# A nanobody against an Asticcacaulis glyoxalase-domain protein

The target was the glyoxalase/fosfomycin resistance/dioxygenase domain-containing protein from Asticcacaulis.

Target sequence: MPTIKDQRPFIATKNFRRSIDFYTRLGWTSSYQDADLALMELGASHFFLQNAFVEAWAHNTMLHLVVDSAQEWFETASRVKMEGGFNEVTVHAPRREAYGAWATHVLDPAGILLFFAQFDAPDGQ

Starting nanobody, numbered sequentially along the chain like the target: QVQLVESGGGLVQAGGSLRLSCAASGLTLSDYIMGWFRQAPGKEREFVAAIAWSGRTFYADSVKGRFTISRDNSKNTQYLQMNSLKPEDTAVYYCAALRSDTDPSSPNEIYWGQGTQVTVSS

Predicted structure:
């Protein structure tokens, strides 16, 4: 039975260095980087930023990131937007999602939608 | 109409202090993340400080320990206390407001004041 050992989606960028800067300010580190790719890591999150934008593949791309505090991610992303002058980025305060989470929505510099989702604690935590 | 009006700028000696005010109209401060930016001639506008509606504050590294952002919701006004001023703090200082809402279809704009000049002489 073949297995999968890891999953690292490719995330498009319109401005490669600007997107790296955005995610670095949010707290990701770039563990590998060349002219075409950056491997971004934060906790359990791993993905490639690629120095390419193919609209048909980038359209409606979303990352659902499970976090401890949607509120803290809202404040962090808001600071990054202001601090870095990311006018194309949107950051929205946590709202209730039907699947049982509070989620902060962030649209990255290339139009990739990030959900920072804080799920309800199970009974007894 | 959203309006942000800065005041309190001026000329001050290095090592001195100034307090900037930003009076807001057409918005309620508690619905916004408020901030200060500055721009020296020939340079890009840079972030100085912000205060979230939760009261959490953020500072640029170059001003940490010297500047303090605060707000008074009853006066719809935010403040920047600037201590230990240096010649490199010379700039036009802009008040900024970023909308904090839950509607992902809303535009996410930063509203800007007109600016107030701060000049720090050596």

Every structure and effect described here came from a computed prediction of the interface, and none was measured.

## The three CDRs at the target's helix and strand

Trial 1, I33L+P107R, was predicted to boost binding greatly over the starting design. In CDR1, I33 had rested against the target's F74 and M82. Leucine, equally hydrophobic but branched farther from the backbone, kept M82 and exchanged F74 for S78. In CDR3, P107 had made no lasting contact, and arginine only grazed the target's N87 and T90.

CDR2 also shifted. W53 extended its packing to the target's E75 and S78, and the backbone of S54 gained a hydrogen bond to E75. The binder's R56 and F58 stopped packing against E75, and D101 lost its hydrogen bond to target H92. A better fit along the target's helix may explain the gain, although neither edit could be credited alone. Both were carried forward in the running best.

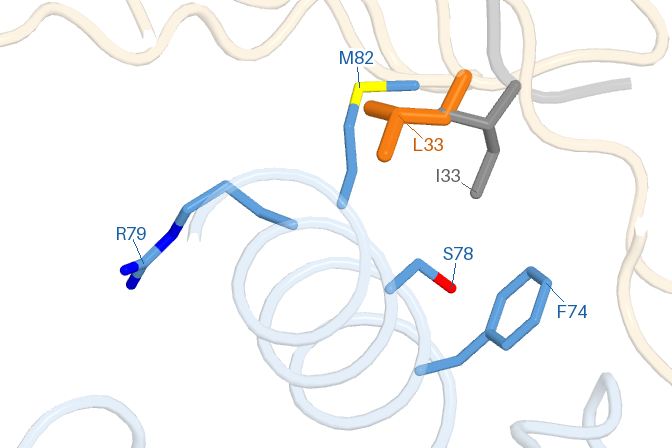
The I33L edit near target F74, S78, R79 and M82, with the old side chain in gray, the new one in orange and target residues in blue. The close-ups each come from a single predicted structure, whose polar contacts are dashed; a bond that most other predictions lack is treated as absent in the text.

In trial 2, R56N lowered predicted affinity relative to the running best. This CDR2 arginine had formed a salt bridge with the target's E75 and hydrogen bonds to T76 and the backbone of E72. Asparagine, shorter and uncharged, merely brushed E75. The binder's N108 gained a backbone hydrogen bond to target K81, but that apparently did not replace a long, positive side chain on an acidic stretch of helix. R56 was retained.

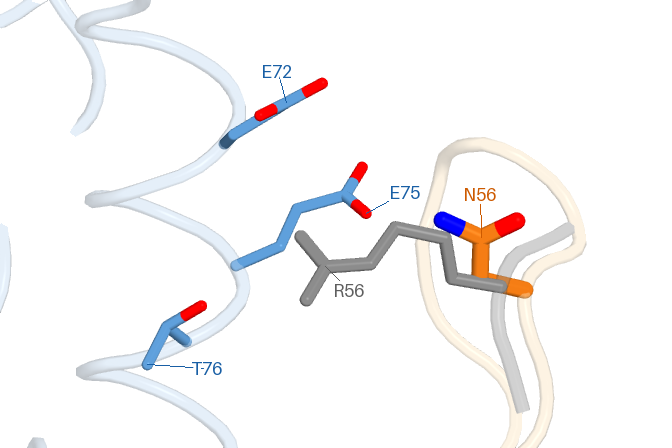
The R56N edit beside target E72, E75 and T76.

With S100L, trial 3 came out far behind in the prediction. The CDR3 serine had both packed against the target's F74 and hydrogen-bonded to the backbone of V91. Leucine kept the packing but had no hydroxyl for the bond. Next door, the binder's D101 lost its backbone pairing with target A93 and T102 lost its packing there, while the salt bridge from R56 to target E75 also disappeared. The small polar serine probably helped hold CDR3 against the target's backbone, and it stayed.

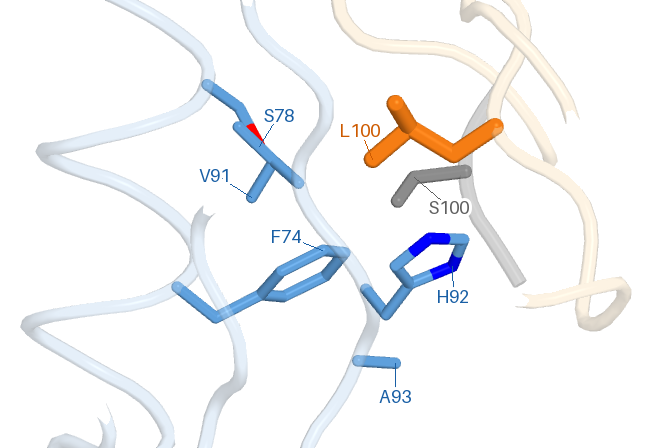
The S100L edit among target F74, S78, V91, H92 and A93.

Trial 4, S106L, left predicted binding essentially unchanged. Farther along CDR3, S106 had made a hydrogen bond through its backbone to the target's H92. Leucine lost that bond and sat only loosely by T90 and H92. This suggested that the bond contributed little and that the position tolerated a larger side chain. The edit was not carried forward.

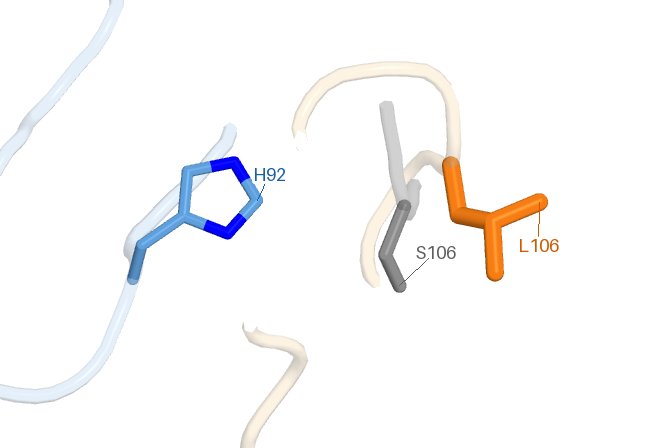
The S106L edit next to target H92.

## CDR2 and the target's E75

A52S, in trial 5, was predicted to diminish binding sharply. The alanine methyl had packed against the target's E75, whereas serine hardly reached that residue. The damage spread along CDR2: S54 lost its backbone hydrogen bond to E75, and R56 lost both its salt bridge to E75 and its bond to the backbone of target E72. A hydroxyl might seem a natural partner for glutamate, but this spot seemed to need a small nonpolar contact that left the polar bonding to its neighbors. Alanine was kept.

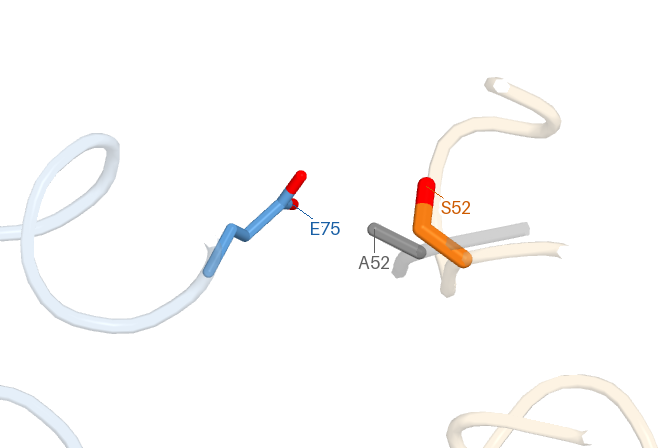
The A52S edit beside target E75.

The W53R+S54N variant of trial 6 was predicted to bind more weakly than the running best. W53 had lain across the target's F74, E75 and S78, and S54 had hydrogen-bonded to E75 through both backbone and side chain. Arginine found no stable partner despite the nearby acid, and asparagine only skimmed target Q71.

Other contacts rearranged as well. The binder's L33 moved from target S78 to F74, framework F47 moved from E83 to R79, and A52 came off E75. Framework E44 gained a salt bridge with target R25. The binder appeared to have shifted as CDR2 lost its hold, though the two edits could not be separated. Neither was adopted.

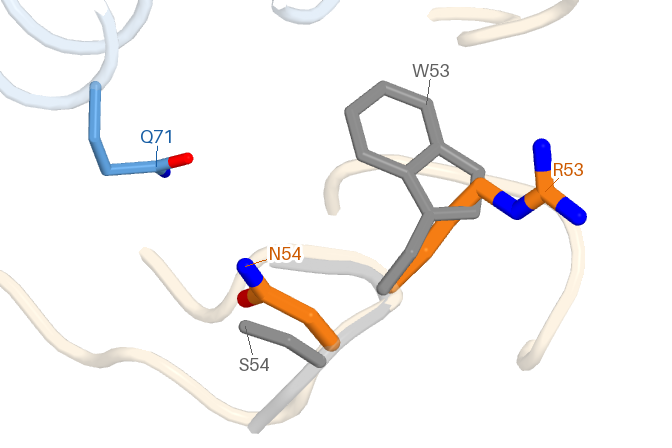
The W53R+S54N edits near target Q71, with the old binder laid onto the new pose.

Predicted affinity was much lower in trial 7, which made W53M alone. Methionine preserved the contact with the target's F74 but gave up E75 and S78, and the binder's S100 lost its hydrogen bond to the backbone of target V91. Hydrophobic character alone therefore seemed insufficient. The broad, rigid indole probably covered the helix in a way that a thin, flexible chain could not, and tryptophan remained.

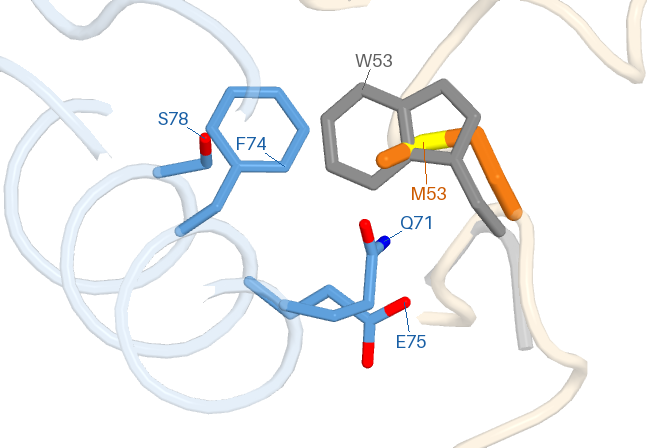
The W53M edit against target Q71, F74, E75 and S78.

## Along the helix from Q71 to E83

Trial 8 combined S54E+A96L and fell far behind in the prediction. S54 had been hydrogen-bonded to the target's E75, and A96, at the base of CDR3, had lightly touched M82. The variant could not be placed on the target with confidence, so its new contacts were unknown. Glutamate could have repelled E75, and leucine could have crowded the space near M82, but either explanation was only an inference. Both edits were dropped.

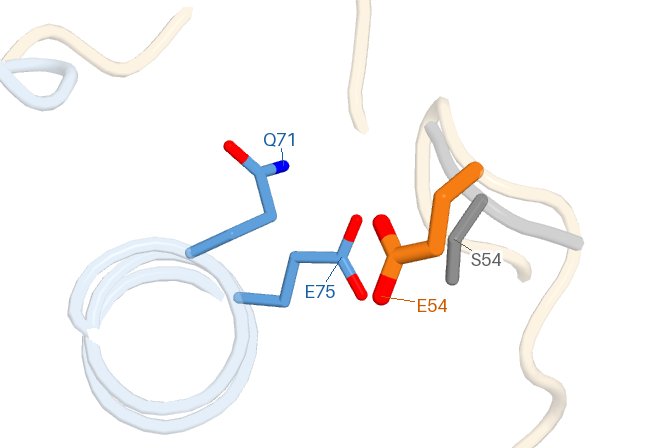
The S54E edit near target Q71 and E75, with the variant laid onto the earlier design's pose.

In trial 9, R56H+L98E was predicted to bind much more weakly. R56 had supplied polar contacts to the target's E72, E75 and T76, while L98 in CDR3 had nestled against S78, K81 and M82. Again, no reliable bound arrangement emerged. Histidine, like the earlier asparagine, lacked arginine's reach and dependable charge. Glutamate at 98 might in principle have paired with target K81, but it also put a charge where leucine had covered methionine. Either edit could have been responsible, and neither was kept.

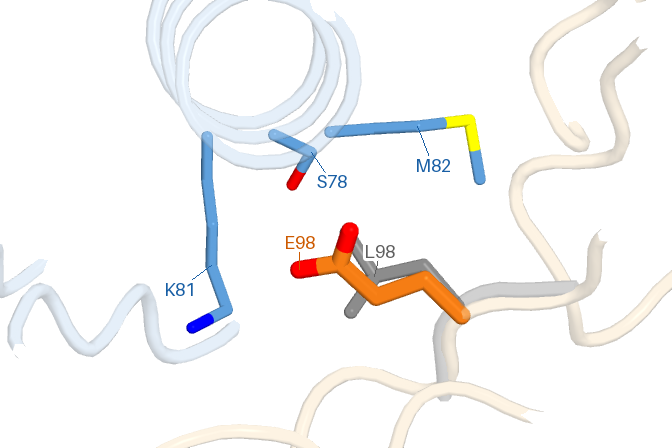
The L98E edit by target S78, K81 and M82, with the variant laid onto the earlier design's pose.

S54Y alone, in trial 10, greatly diminished predicted binding. Tyrosine packed against the target's Q71 but lost the hydrogen bonds that serine had made to E75. The binder's A96 also settled against target M82, without rescuing the result. Although tyrosine retained a hydroxyl, it carried it at the far end of a bulky ring. The position seemed to need a short donor close to the backbone, so serine stayed.

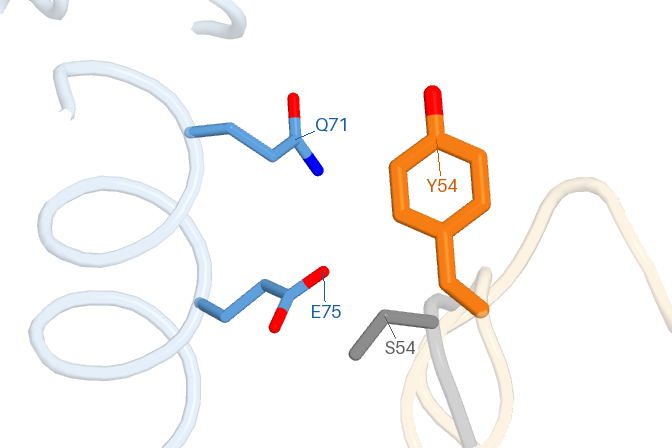
The S54Y edit beside target Q71 and E75.

For trial 11, the edit was G35D, and predicted affinity dropped steeply. G35, at the end of CDR1, had made only glancing contact with the target's M82. With aspartate there, the model gave no trustworthy complex. A carboxylate was plausibly costly so close to hydrophobic M82, with the target's acidic E83 also nearby. The running best was unchanged.

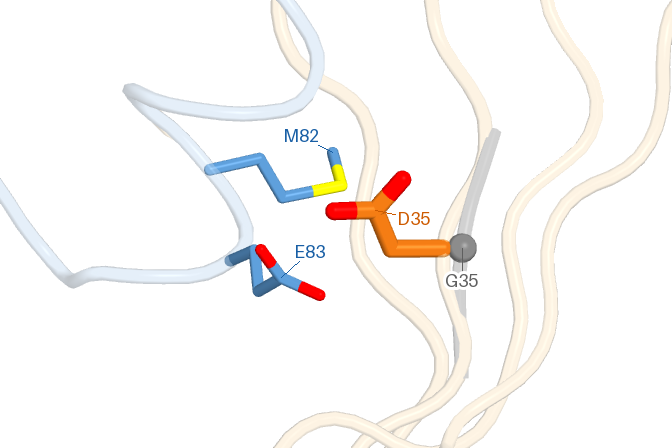
The G35D edit near target M82 and E83, with the variant laid onto the earlier design's pose.

## Around the target's F74 and M82

Trial 12, F58Q+S100V, came out far behind the running best in the prediction. In CDR2, F58 had packed against the target's R79, and glutamine traded this for a hydrogen bond to E75. Valine at 100, like leucine before it, kept target F74 but lost the bond to the backbone of V91.

Elsewhere, the binder's F47 gained packing against target R79 and a backbone hydrogen bond to E83, and R56 formed a salt bridge with E72. However, W53 came away from the target's E75 and S78, and S54 lost its backbone bond to E75. The new contacts apparently did not make up for those displaced. The result fitted the earlier sensitivity of position 100 but left the separate effect of F58Q unknown. Neither edit went forward.

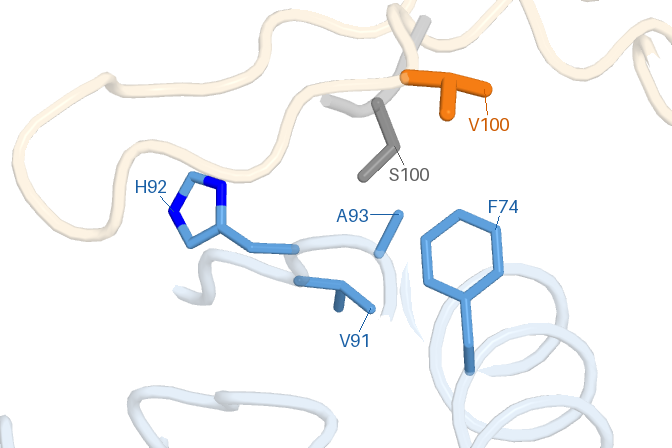
The S100V edit among target F74, V91, H92 and A93.

A52Y+W53K was predicted to diminish binding severely in trial 13. The original alanine had sat against the target's E75, with the tryptophan spanning F74, E75 and S78. The variant's placement was too uncertain to assign contacts. Tyrosine may have been too large for the alanine's space, and lysine, like arginine and methionine, offered no flat ring to lay on the helix. The pair was discarded without either edit being singled out.

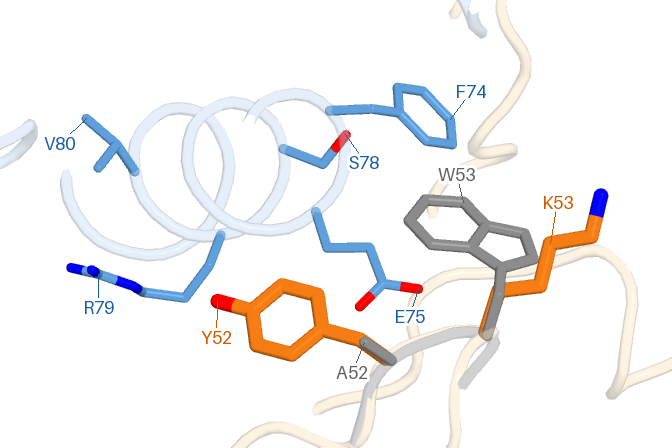
The A52Y+W53K edits near target F74, E75, S78, R79 and V80, with the variant laid onto the earlier design's pose.

In trial 14, S54Y+S100I gave a far lower predicted affinity. The edits removed the serine that bonded to the target's E75 and the one that touched F74 and bonded to the backbone of V91. No dependable binding geometry resulted. S54Y had already been very costly alone, so the outcome said little about isoleucine itself, though it agreed with the other hydrophobic replacements at 100. Both serines were retained.

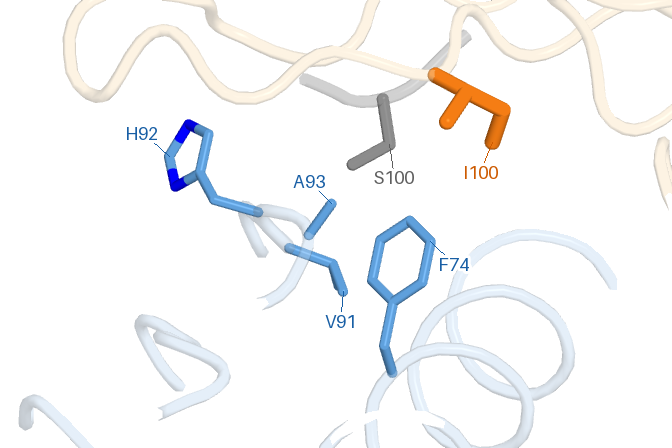
The S100I edit near target F74, V91, H92 and A93.

The G35S variant of trial 15 was predicted to bind more tightly than the running best. Serine, like glycine, touched the target's M82 only lightly. The packing around that methionine changed, however, with the binder's I110 gaining contact and L33 losing it. These contacts did not clearly explain the improvement. A small neutral side chain may have steadied the local structure without the charge that aspartate had brought. G35S was carried forward.

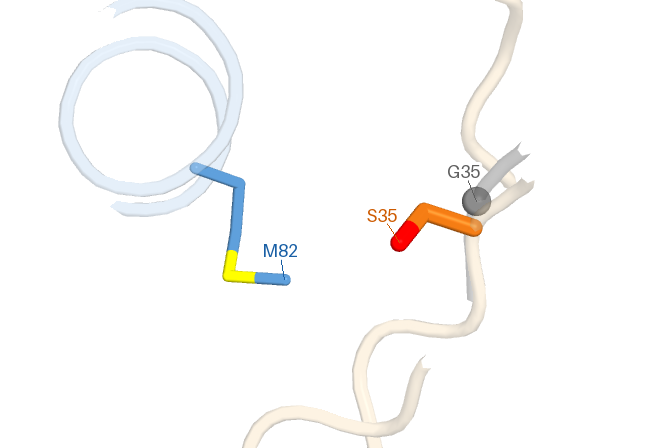
The G35S edit beside target M82.

## The resulting design

The overall best design carried I33L+G35S+P107R. It was predicted to bind much more tightly than the starting nanobody, and its interface was modelled with confidence.

Final sequence: QVQLVESGGGLVQAGGSLRLSCAASGLTLSDYLMSWFRQAPGKEREFVAAIAWSGRTFYADSVKGRFTISRDNSKNTQYLQMNSLKPEDTAVYYCAALRSDTDPSSRNEIYWGQGTQVTVSS

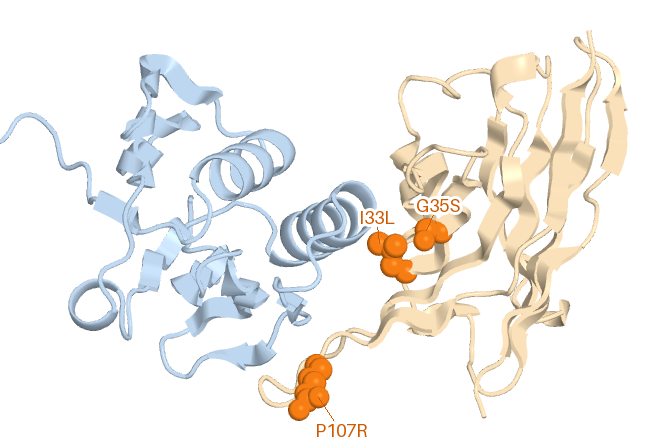
The whole final complex, with the target in pale blue, the binder in pale orange and the side chains that differ from the start as orange spheres.

## What the predictions favored on this target

The predictions favored a binder that covered the target's helix from E72 to E83 while holding the neighboring stretch from T90 to R95. Around target F74, E75 and S78, CDR2 did best with a small nonpolar alanine at 52, a broad tryptophan at 53 and a short serine donor at 54. A long, positive arginine at 56 suited the target's E72, E75 and T76.

Target M82 was surrounded by the binder's hydrophobic F37, L98 and I110, with L33 against target S78 and F47 against E83. Position 35 favored a small neutral serine. In CDR3, serine at 100 bonded to the backbone of target V91, as did N108, while residues 101 to 104 lay along target H92, A93 and R95. Position 106 accepted leucine with no predicted gain, and the benefit of L33 was never separated from that of R107.

The changes to avoid, by these predictions, were a hydroxyl at binder position 52, flexible replacements for W53, bulk at 54, a shorter neutral residue at 56, a hydrophobic side chain at 100 and an acid at 35. New contacts elsewhere did not compensate when an edit loosened the binder's hold on target E75 or the backbone of V91.